# Shaping an antibody against a luciferase domain protein

Let's begin with an arginine. It sits on a helical surface beside a patch of valines and leucines, a positive charge at the edge of greasy ground. That surface belongs to our target, a luciferase domain-containing protein from Nonomuraea jiangxiensis.

Here is the target: MGRVTRRHPAVREPAFPYAAQAIDSLRSWPALAPAHHDNGVVFTAEDREIVRFNGRGTAHLHLTRPVLDRLMDVLAKSVHLGLATEPGWVVISLEDSMDLHALLALVSVAIKANAEPPAEETVTDGMTSRG

And here is our starting antibody Fv: VH: EVQLVESGGGLMRPGGSLKLSCAASGFDFDFSNLSWVRQTPEKRLEWVAYIKFFGDETYYADTEKGRFTISRDNAKNTLYLQLSSLKIEDTAMYYCVRSEVIPGLMDYWGQGTSVTVSS VL: DIKMTQSPSSMYASLGERVTFTCKASQDIGTVLSWFQQRPGKSPKTLIYRADRLDDGVPSRFSGSGSGQDYSLTISSLEYEDMGVYFCLQNNLTRWTFGGGTKLELK

Predicted structure:
């Protein structure tokens, strides 16, 4: 049963191609540092966990409670949401390229959200300090 | 209801400067990406500048680099475009455009403000 | 830069006719494409986002389709108020690019 292989065996299609693409993209982001676990990868910014991938087709994203409350309507109409398990976190099922693009945009939001103090310390008079 | 109201346009001579404003309401301004887009007298649409939510990241069309500055005041819900070293080809209707932080969702357009540059 | 090529540049059609506009991207844009209409003397108004999703209040005679590099907008039965210019827009990457527009006029 020998034959010339049509493809080199090292070229493989991932079980979760959008999660794989997200991980590949996020590895190049200077604000993020990867940490590997038995079945996944977590990206951190300044020692805060930003997004977790657990070897399945989902991303667990730390938006923080105040940001998640402000973005919930946008999320509900734009991504495939999974069951939330932690306050301030959202689970996104990466089922198509739109989920992938949305996740990458939201990681940028999450990095900024985690770089600032909690919302109860935000200036109350309409002036917002920006970094 | 989303509202975007541009102002500050006018008749200018080449080499002049002008600051456009866009007053916004009816949406979460801080968590919005904002753009300036212009429409030439030939009705072609040209992206001019883009500022991400919170305002730290800005992007400019290559032809506008160094002459225009986009900025935002989140406390006043206002977007700005500083036009400098104006040229005749900058003559256009300038639109403020609001986008969600997630790409590919609805974009909302203002009514536009007219800039005319002539000798 | 991503180039967006719209065709035709102009079109005449009769009331009740089915019309289709096309938009080609110079590379895959991942369905992050909008269609918008500019009626005479008015500012642009978005009709379709994400290639095939209608905004609330947009008549169901409008539909979008496409993926990768090739996209289209269809009006199933042309009405008088559909007169104007139709543009495509990609805003997926670091900069926006617009198609050149298709002017729709009634016969």
């Amino acid at each position: 049963m020998g034959r010339v292989t049509r493809r080199h065996p090292a070229v493989r299609e991932p079980a979760f191609p959008y999660a794989a693409q997200a991980i590949d993209s996020l590895r190049s982001w200077p604000a993020l540092a990867p940490a590997h676990h038995d079945n996944g990868v977590v990206f951190t910014a300044e020692d805060r966990e930003i997004v977790r991938f657990n070897g399945r087709g989902t991303a667990h994203l730390h938006l923080t409670r105040p940001v998640l409350d402000r973005l919930m309507d946008v999320l509900a109409k734009s991504v495939h949401l999974g069951l939330a398990t932690e306050p301030g976190w959202v689970v996104i099922s990466l089922e198509d390229s739109m989920d992938l693009h949305a996740l990458l945009a939201l990681v940028s939001v999450a990095i900024k959200a985690n770089a600032e103090p909690p919302a109860e310390e935000t200036v109350t008079d309409g002036m917002t300090s920006r970094g | 209801e989303v509202q975007l109201v541009e102002s500050g346009g006018g008749l200018m001579r080449p080499g002049g400067s002008l600051k456009l404003s866009c007053a916004a309401s009816g949406f979460d301004f801080d968590f919005s990406n904002l753009s300036w887009v212009r429409q030439t007298p030939e009705k072609r649409l040209e992206w001019v500048a883009y500022i991400k939510f919170f305002g730290d990241e800005t992007y400019y069309a290559d032809t506008e680099k160094g002459r225009f500055t986009i900025s935002r005041d989140n406390a006043k819900n206002t977007l700005y475009l500083q036009l400098s070293s104006l040229k005749i080809e900058d003559t256009a209707m300038y639109y403020c455009v609001r986008s969600e932080v997630i790409p590919g969702l609805m974009d909302y357009w203002g009514q536009g403000t007219s800039v005319t540059v002539s000798s | 830069d991503i180039k967006m090529t719209q065709s035709p540049s102009s079109m005449y059609a009769s009331l009740g006719e089915r019309v289709t506009f096309t938009c080609k991207a110079s590379q895959d844009i991942g369905t992050v494409l909008s269609w918008f209409q500019q009626r005479p003397g008015k500012s642009p108004k978005t009709l379709i986002y994400r290639a095939d999703r209608l905004d609330d209040g947009v008549p169901s005679r409008f539909s979008g389709s496409g993926s990768g590099q090739d996209y289209s907008l269809t009006i199933s039965s042309l009405e008088y108020e559909d007169m104007g210019v139709y543009f495509c827009l990609q805003n997926n990457l670091t900069r926006w690019t617009f198609g050149g527009g298709t002017k729709l006029e009634l016969k």

Nothing here is measured in a lab; the structures and the verdict on each edit come from computer prediction. H: and L: mark the antibody's heavy and light chains, each numbered sequentially. Residues without a prefix, like our arginine R70, are the target's.

## 1. H:D28L and H:V101L

H:D28, in CDR-H1, forms a salt bridge with R70, and H:V101, in CDR-H3, rests on L71 and V109. Checked in silico, the pair looks like a major downgrade. The model cannot place the antibody reliably. Leucine cannot pair with R70's charge, though either edit could be responsible.

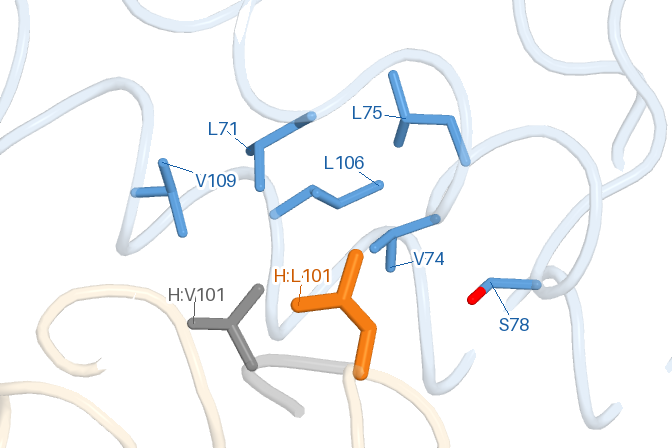
H:V101L near L71 and V109, with the old side chain gray, the new one orange and target residues blue. In every panel, a dashed line is a polar contact in that particular model; some don't hold up in repeat predictions, and the text doesn't count them.

## 2. H:D56G and H:V101L

The same leucine returns, now with an edit to CDR-H2, where H:D56 pairs with K112. Of the two designs, the better predicted binder is the best design so far. H:L101 still touches L71 and V109, while glycine loses hold of the target, so the missing salt bridge is a plausible cost.

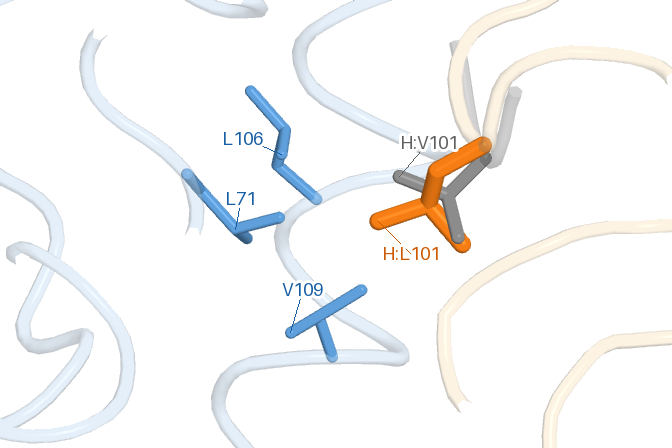
H:V101L with L71, L106 and V109.

## 3. H:F53H and H:I102F

H:F53 lies against V109 and K112, and H:I102 nestles among V74, S78, A102 and L106. These edits greatly weaken predicted binding. No dependable complex emerges. Histidine may be too polar for its spot, or phenylalanine too bulky.

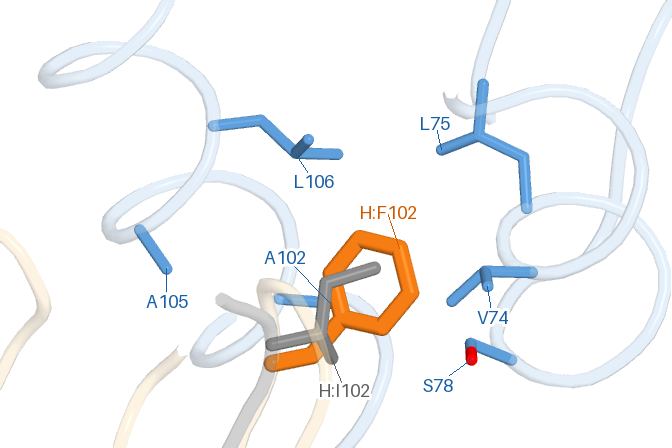
H:I102F amid V74, S78, A102 and L106.

## 4. H:F31M and H:I102V

Now H:I102 shrinks, and H:F31, which covers V67, R70, L71 and V109, becomes flexible. Against the best design so far, the prediction is stronger, and we keep both edits. Valine retains all four neighbours. Methionine lets go of V109, and H:D30 loses its salt bridge to R70. The contacts don't explain the gain; perhaps smaller side chains settle more comfortably.

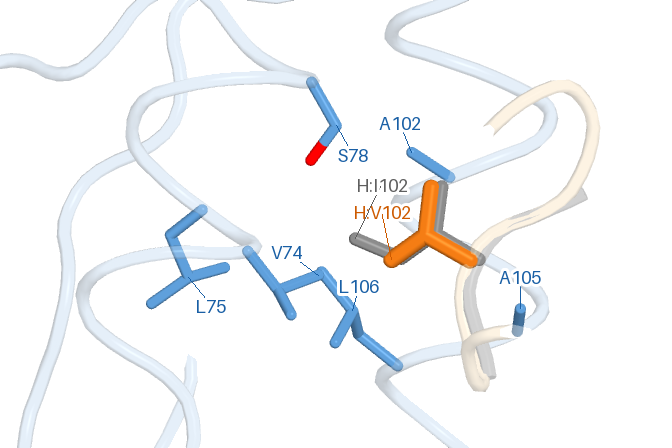
H:I102V amid V74, S78, A102 and L106.

## 5. L:G30E and L:N92L

Over on the light chain, L:G30 in CDR-L1 just grazes S97 and M98, and L:N92 in CDR-L3 has no lasting contact. In silico, this looks like an upgrade, and both edits stay. Glutamate hydrogen-bonds to S97 and H101, and both new side chains lean on H101. That histidine offers polar nitrogens and a flat ring, so it probably suits both kinds of partner.

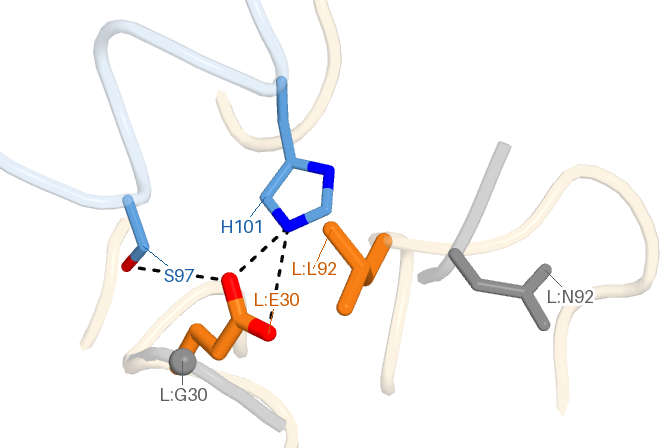
L:G30E and L:N92L beside S97 and H101.

## 6. H:V101S and L:R53K

H:V101 sits on L71 and V109, while L:R53, in CDR-L2, only brushes K77. The better predicted binder, by far, is the best design so far. The variant finds no reliable placement. Lysine preserves the charge, so I suspect the polar serine on a hydrophobic patch.

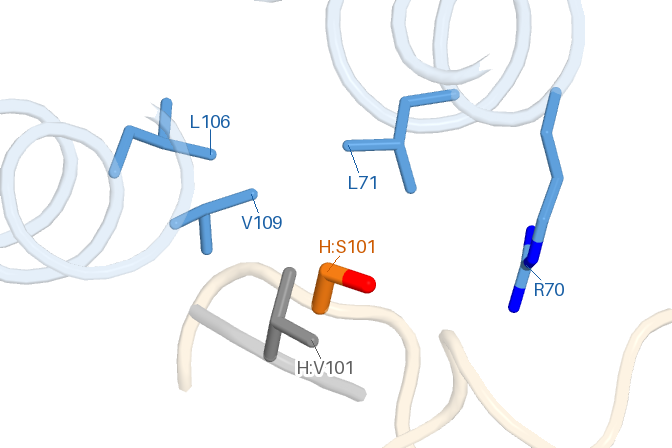
H:V101S near L71, L106 and V109.

## 7. H:F53V and H:F54Y

H:F53 currently touches S108, V109 and K112, and H:F54 touches K112. These edits have essentially no effect on predicted binding, so we keep neither. Valine hardly reaches V109, but tyrosine covers both V109 and K112, and H:P103 settles against H101. One neighbour may be compensating for the other.

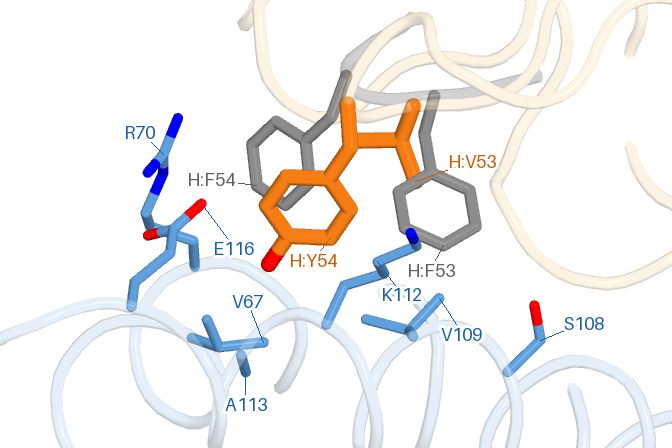
H:F53V and H:F54Y near S108, V109 and K112.

## 8. H:M31A and L:E30Y

H:M31 covers V67, R70 and L71, and L:E30 hydrogen-bonds to S97 and H101. Next to the best design so far, this is predicted to be much weaker. We get no trustworthy structure. Alanine probably leaves a gap, and tyrosine may be unable to copy the carboxylate's bonds.

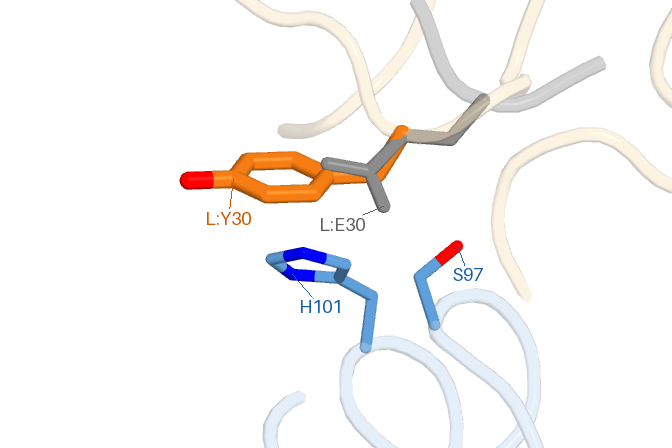
L:E30Y beside S97 and H101.

## 9. H:D30W and H:P103F

H:D30 now only skims R70, and H:P103 lightly touches H101 and A105. Checked in silico, these rings look like a severe downgrade. The model settles on no clear arrangement. There may be too little room, or CDR-H3 may need proline's stiffness.

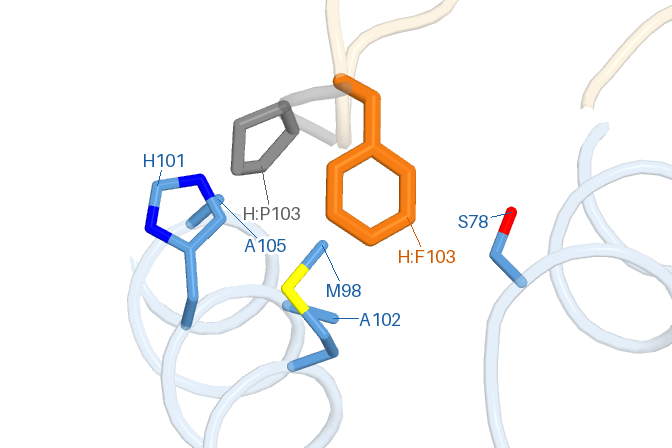
H:P103F near H101, A102 and A105.

## 10. H:D28F and L:R50H

H:D28 pairs with R70. L:R50 hydrogen-bonds to the backbone of S78 and lies against S78 and M98. The best design so far is easily the better predicted binder. Phenylalanine touches R70 without pairing with its charge, and histidine turns to S97 and M98, bonding to the M98 backbone. CDR-L1 gains contacts, but H:F53 and H:V102 lose some. The new bonds apparently cannot replace the old anchors.

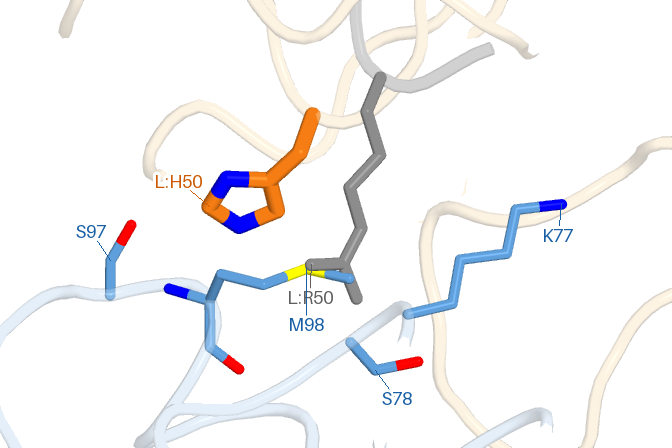
L:R50H near S78, S97 and M98.

## 11. H:D28Q and L:R50Q

What about glutamine at those same positions, facing R70 and S78? It sharply weakens predicted binding. H:Q28 scarcely meets R70, and L:Q50 stays against S78 and M98 without the backbone bond. H:E57 gains a salt bridge to K112, while H:M31 and H:F53 lose contacts. Polarity alone seems insufficient for at least one of these positions.

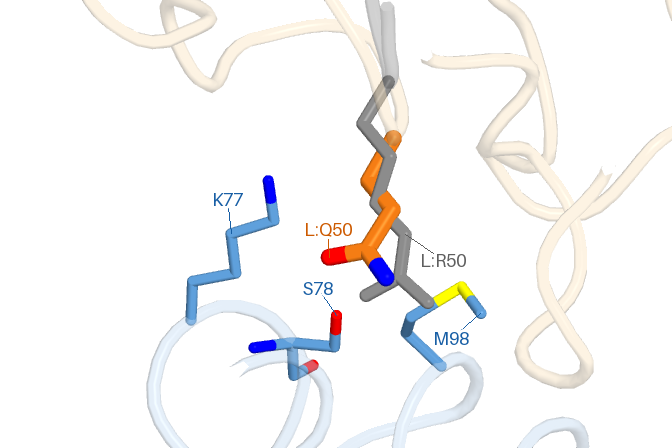
L:R50Q near K77, S78 and M98.

## 12. H:F54Y and H:L105I

H:F54 rests on K112, and H:L105, in CDR-H3, on K77 and S78. Compared with the best design so far, the prediction is far weaker. Tyrosine still meets K112, but isoleucine only grazes S78. H:D56 loses its salt bridge, and H:M31 leaves V67. Tyrosine was tolerated in design 7, albeit with another partner, so I suspect isoleucine's branching close to the backbone.

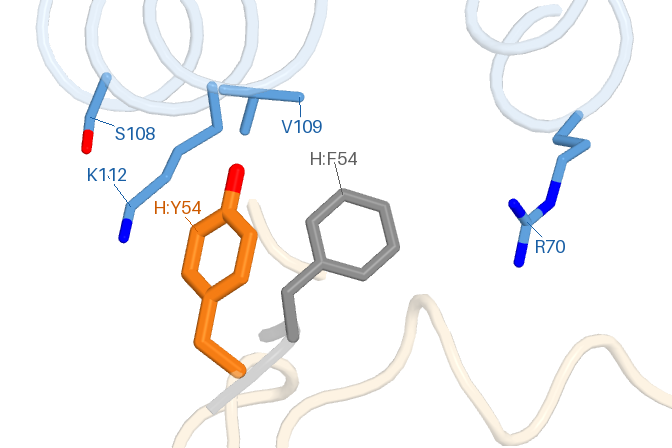
H:F54Y near V109 and K112.

## 13. H:L105W and L:L92M

Two leucines change: H:L105, on K77 and S78, and L:L92, on H101. In silico, we see a large downgrade. Tryptophan touches only K77, and methionine loses H101. Although H:P103 gains H101, H:V102 leaves L106 and H:M31 leaves V67. Leucine's shape may matter more than hydrophobicity alone.

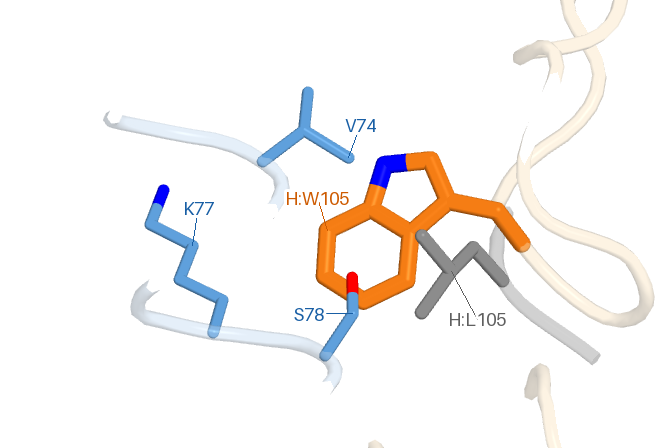
H:L105W near V74, K77 and S78.

## 14. H:D56G and L:L92T

H:D56 pairs with K112, and L:L92 leans on H101. Of the two designs, the best design so far is predicted to bind much better. Neither new residue keeps a lasting contact, probably because both are too short, and glycine also lacks the charge.

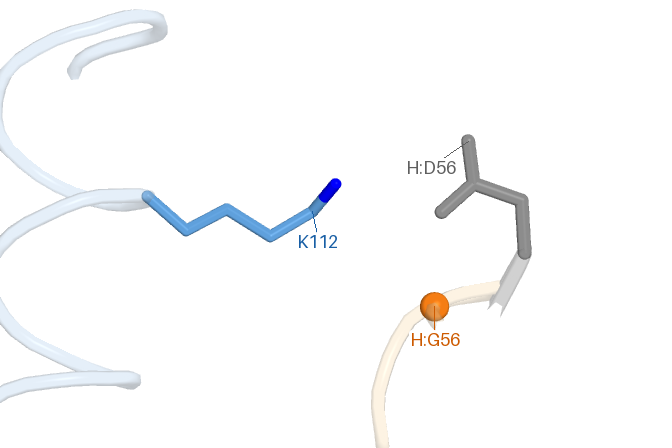
H:D56G opposite K112.

## 15. H:D28T and H:L105I

Again we edit R70's partner and the leucine on K77 and S78. The pair greatly weakens predicted binding, and the antibody shifts. Threonine hardly touches R70, while isoleucine meets V74 and S78. H:S32 hydrogen-bonds to R70, but positive H:R98 also comes close to it, and the H:D56 salt bridge breaks. Repulsion and lost charge pairs likely contribute.

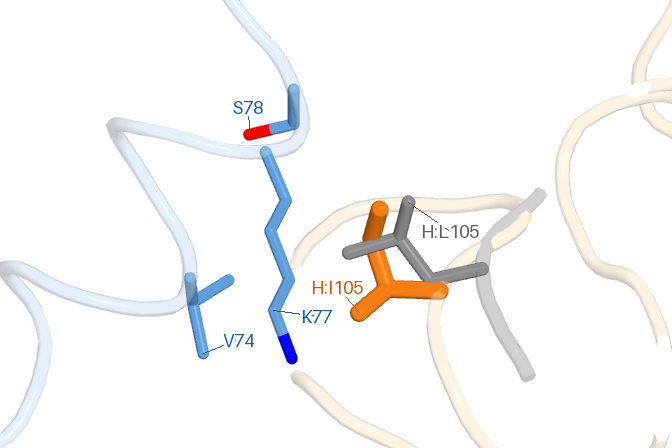
H:L105I near V74, K77 and S78.

## 16. H:F54D and H:M106G

H:F54 lies against K112, and H:M106, in CDR-H3, has no lasting target contact. Against the best design so far, the prediction is stronger, and we keep both. Aspartate still touches K112, glycine stays clear of the target, and H:M31 reaches V109. Negative charge may suit the lysine, though no new salt bridge appears, or glycine may let the loop relax. We cannot separate the two.

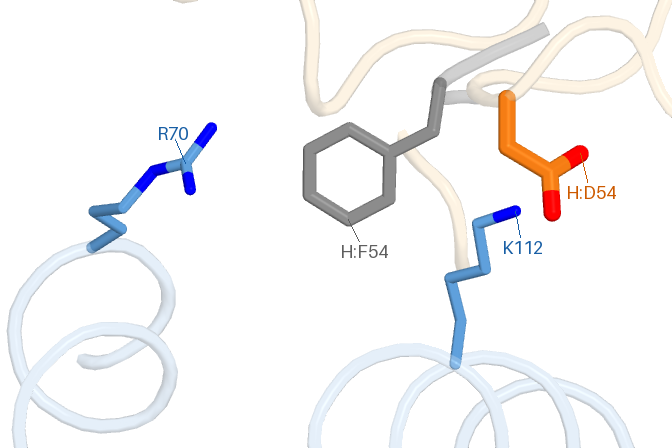
H:F54D with R70 and K112.

## What this target wants

Design 16 is our overall best, predicted to bind far better than the start, with a confidently modelled interface. It carries H:F31M, H:F54D, H:I102V, H:M106G, L:G30E and L:N92L.

Here is its sequence: VH: EVQLVESGGGLMRPGGSLKLSCAASGFDFDMSNLSWVRQTPEKRLEWVAYIKFDGDETYYADTEKGRFTISRDNAKNTLYLQLSSLKIEDTAMYYCVRSEVVPGLGDYWGQGTSVTVSS VL: DIKMTQSPSSMYASLGERVTFTCKASQDIETVLSWFQQRPGKSPKTLIYRADRLDDGVPSRFSGSGSGQDYSLTISSLEYEDMGVYFCLQNLLTRWTFGGGTKLELK

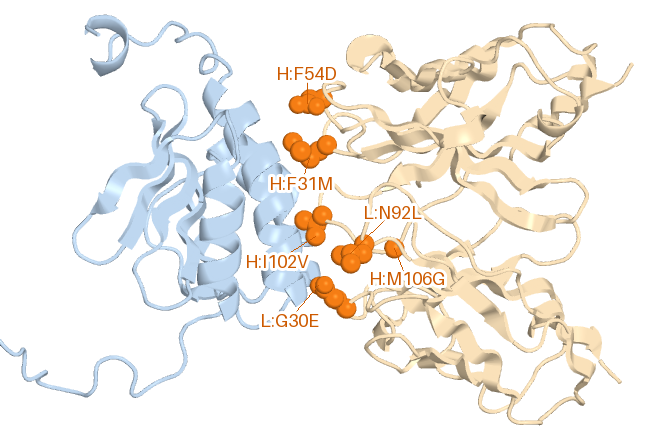
The final complex, with the target pale blue, the antibody pale orange and the changed side chains as orange spheres.

Our edits always come in pairs, so credit for any one is an inference. The predictions favor modest hydrophobic side chains in the centre: H:M31 and H:V101 on L71 and V109, H:V102 among V74, S78, A102 and L106, and H:L105 on S78.

Around that centre, they favor acids facing the positive charges, with H:D28 at R70 and H:D56 at K112. The light chain completes the rim, with L:R50 bonding to the S78 backbone, L:E30 bonding to S97 and H101, and L:L92 against H101. H:F53 and H:F54 appear more open to change.

Finally, the predictions argue against neutralizing H:D28 or H:D56, replacing L:R50, or putting a polar group at H:V101. They also warn against reshaping the leucines H:L105 and L:L92, and against crowding CDR-H3 with large rings.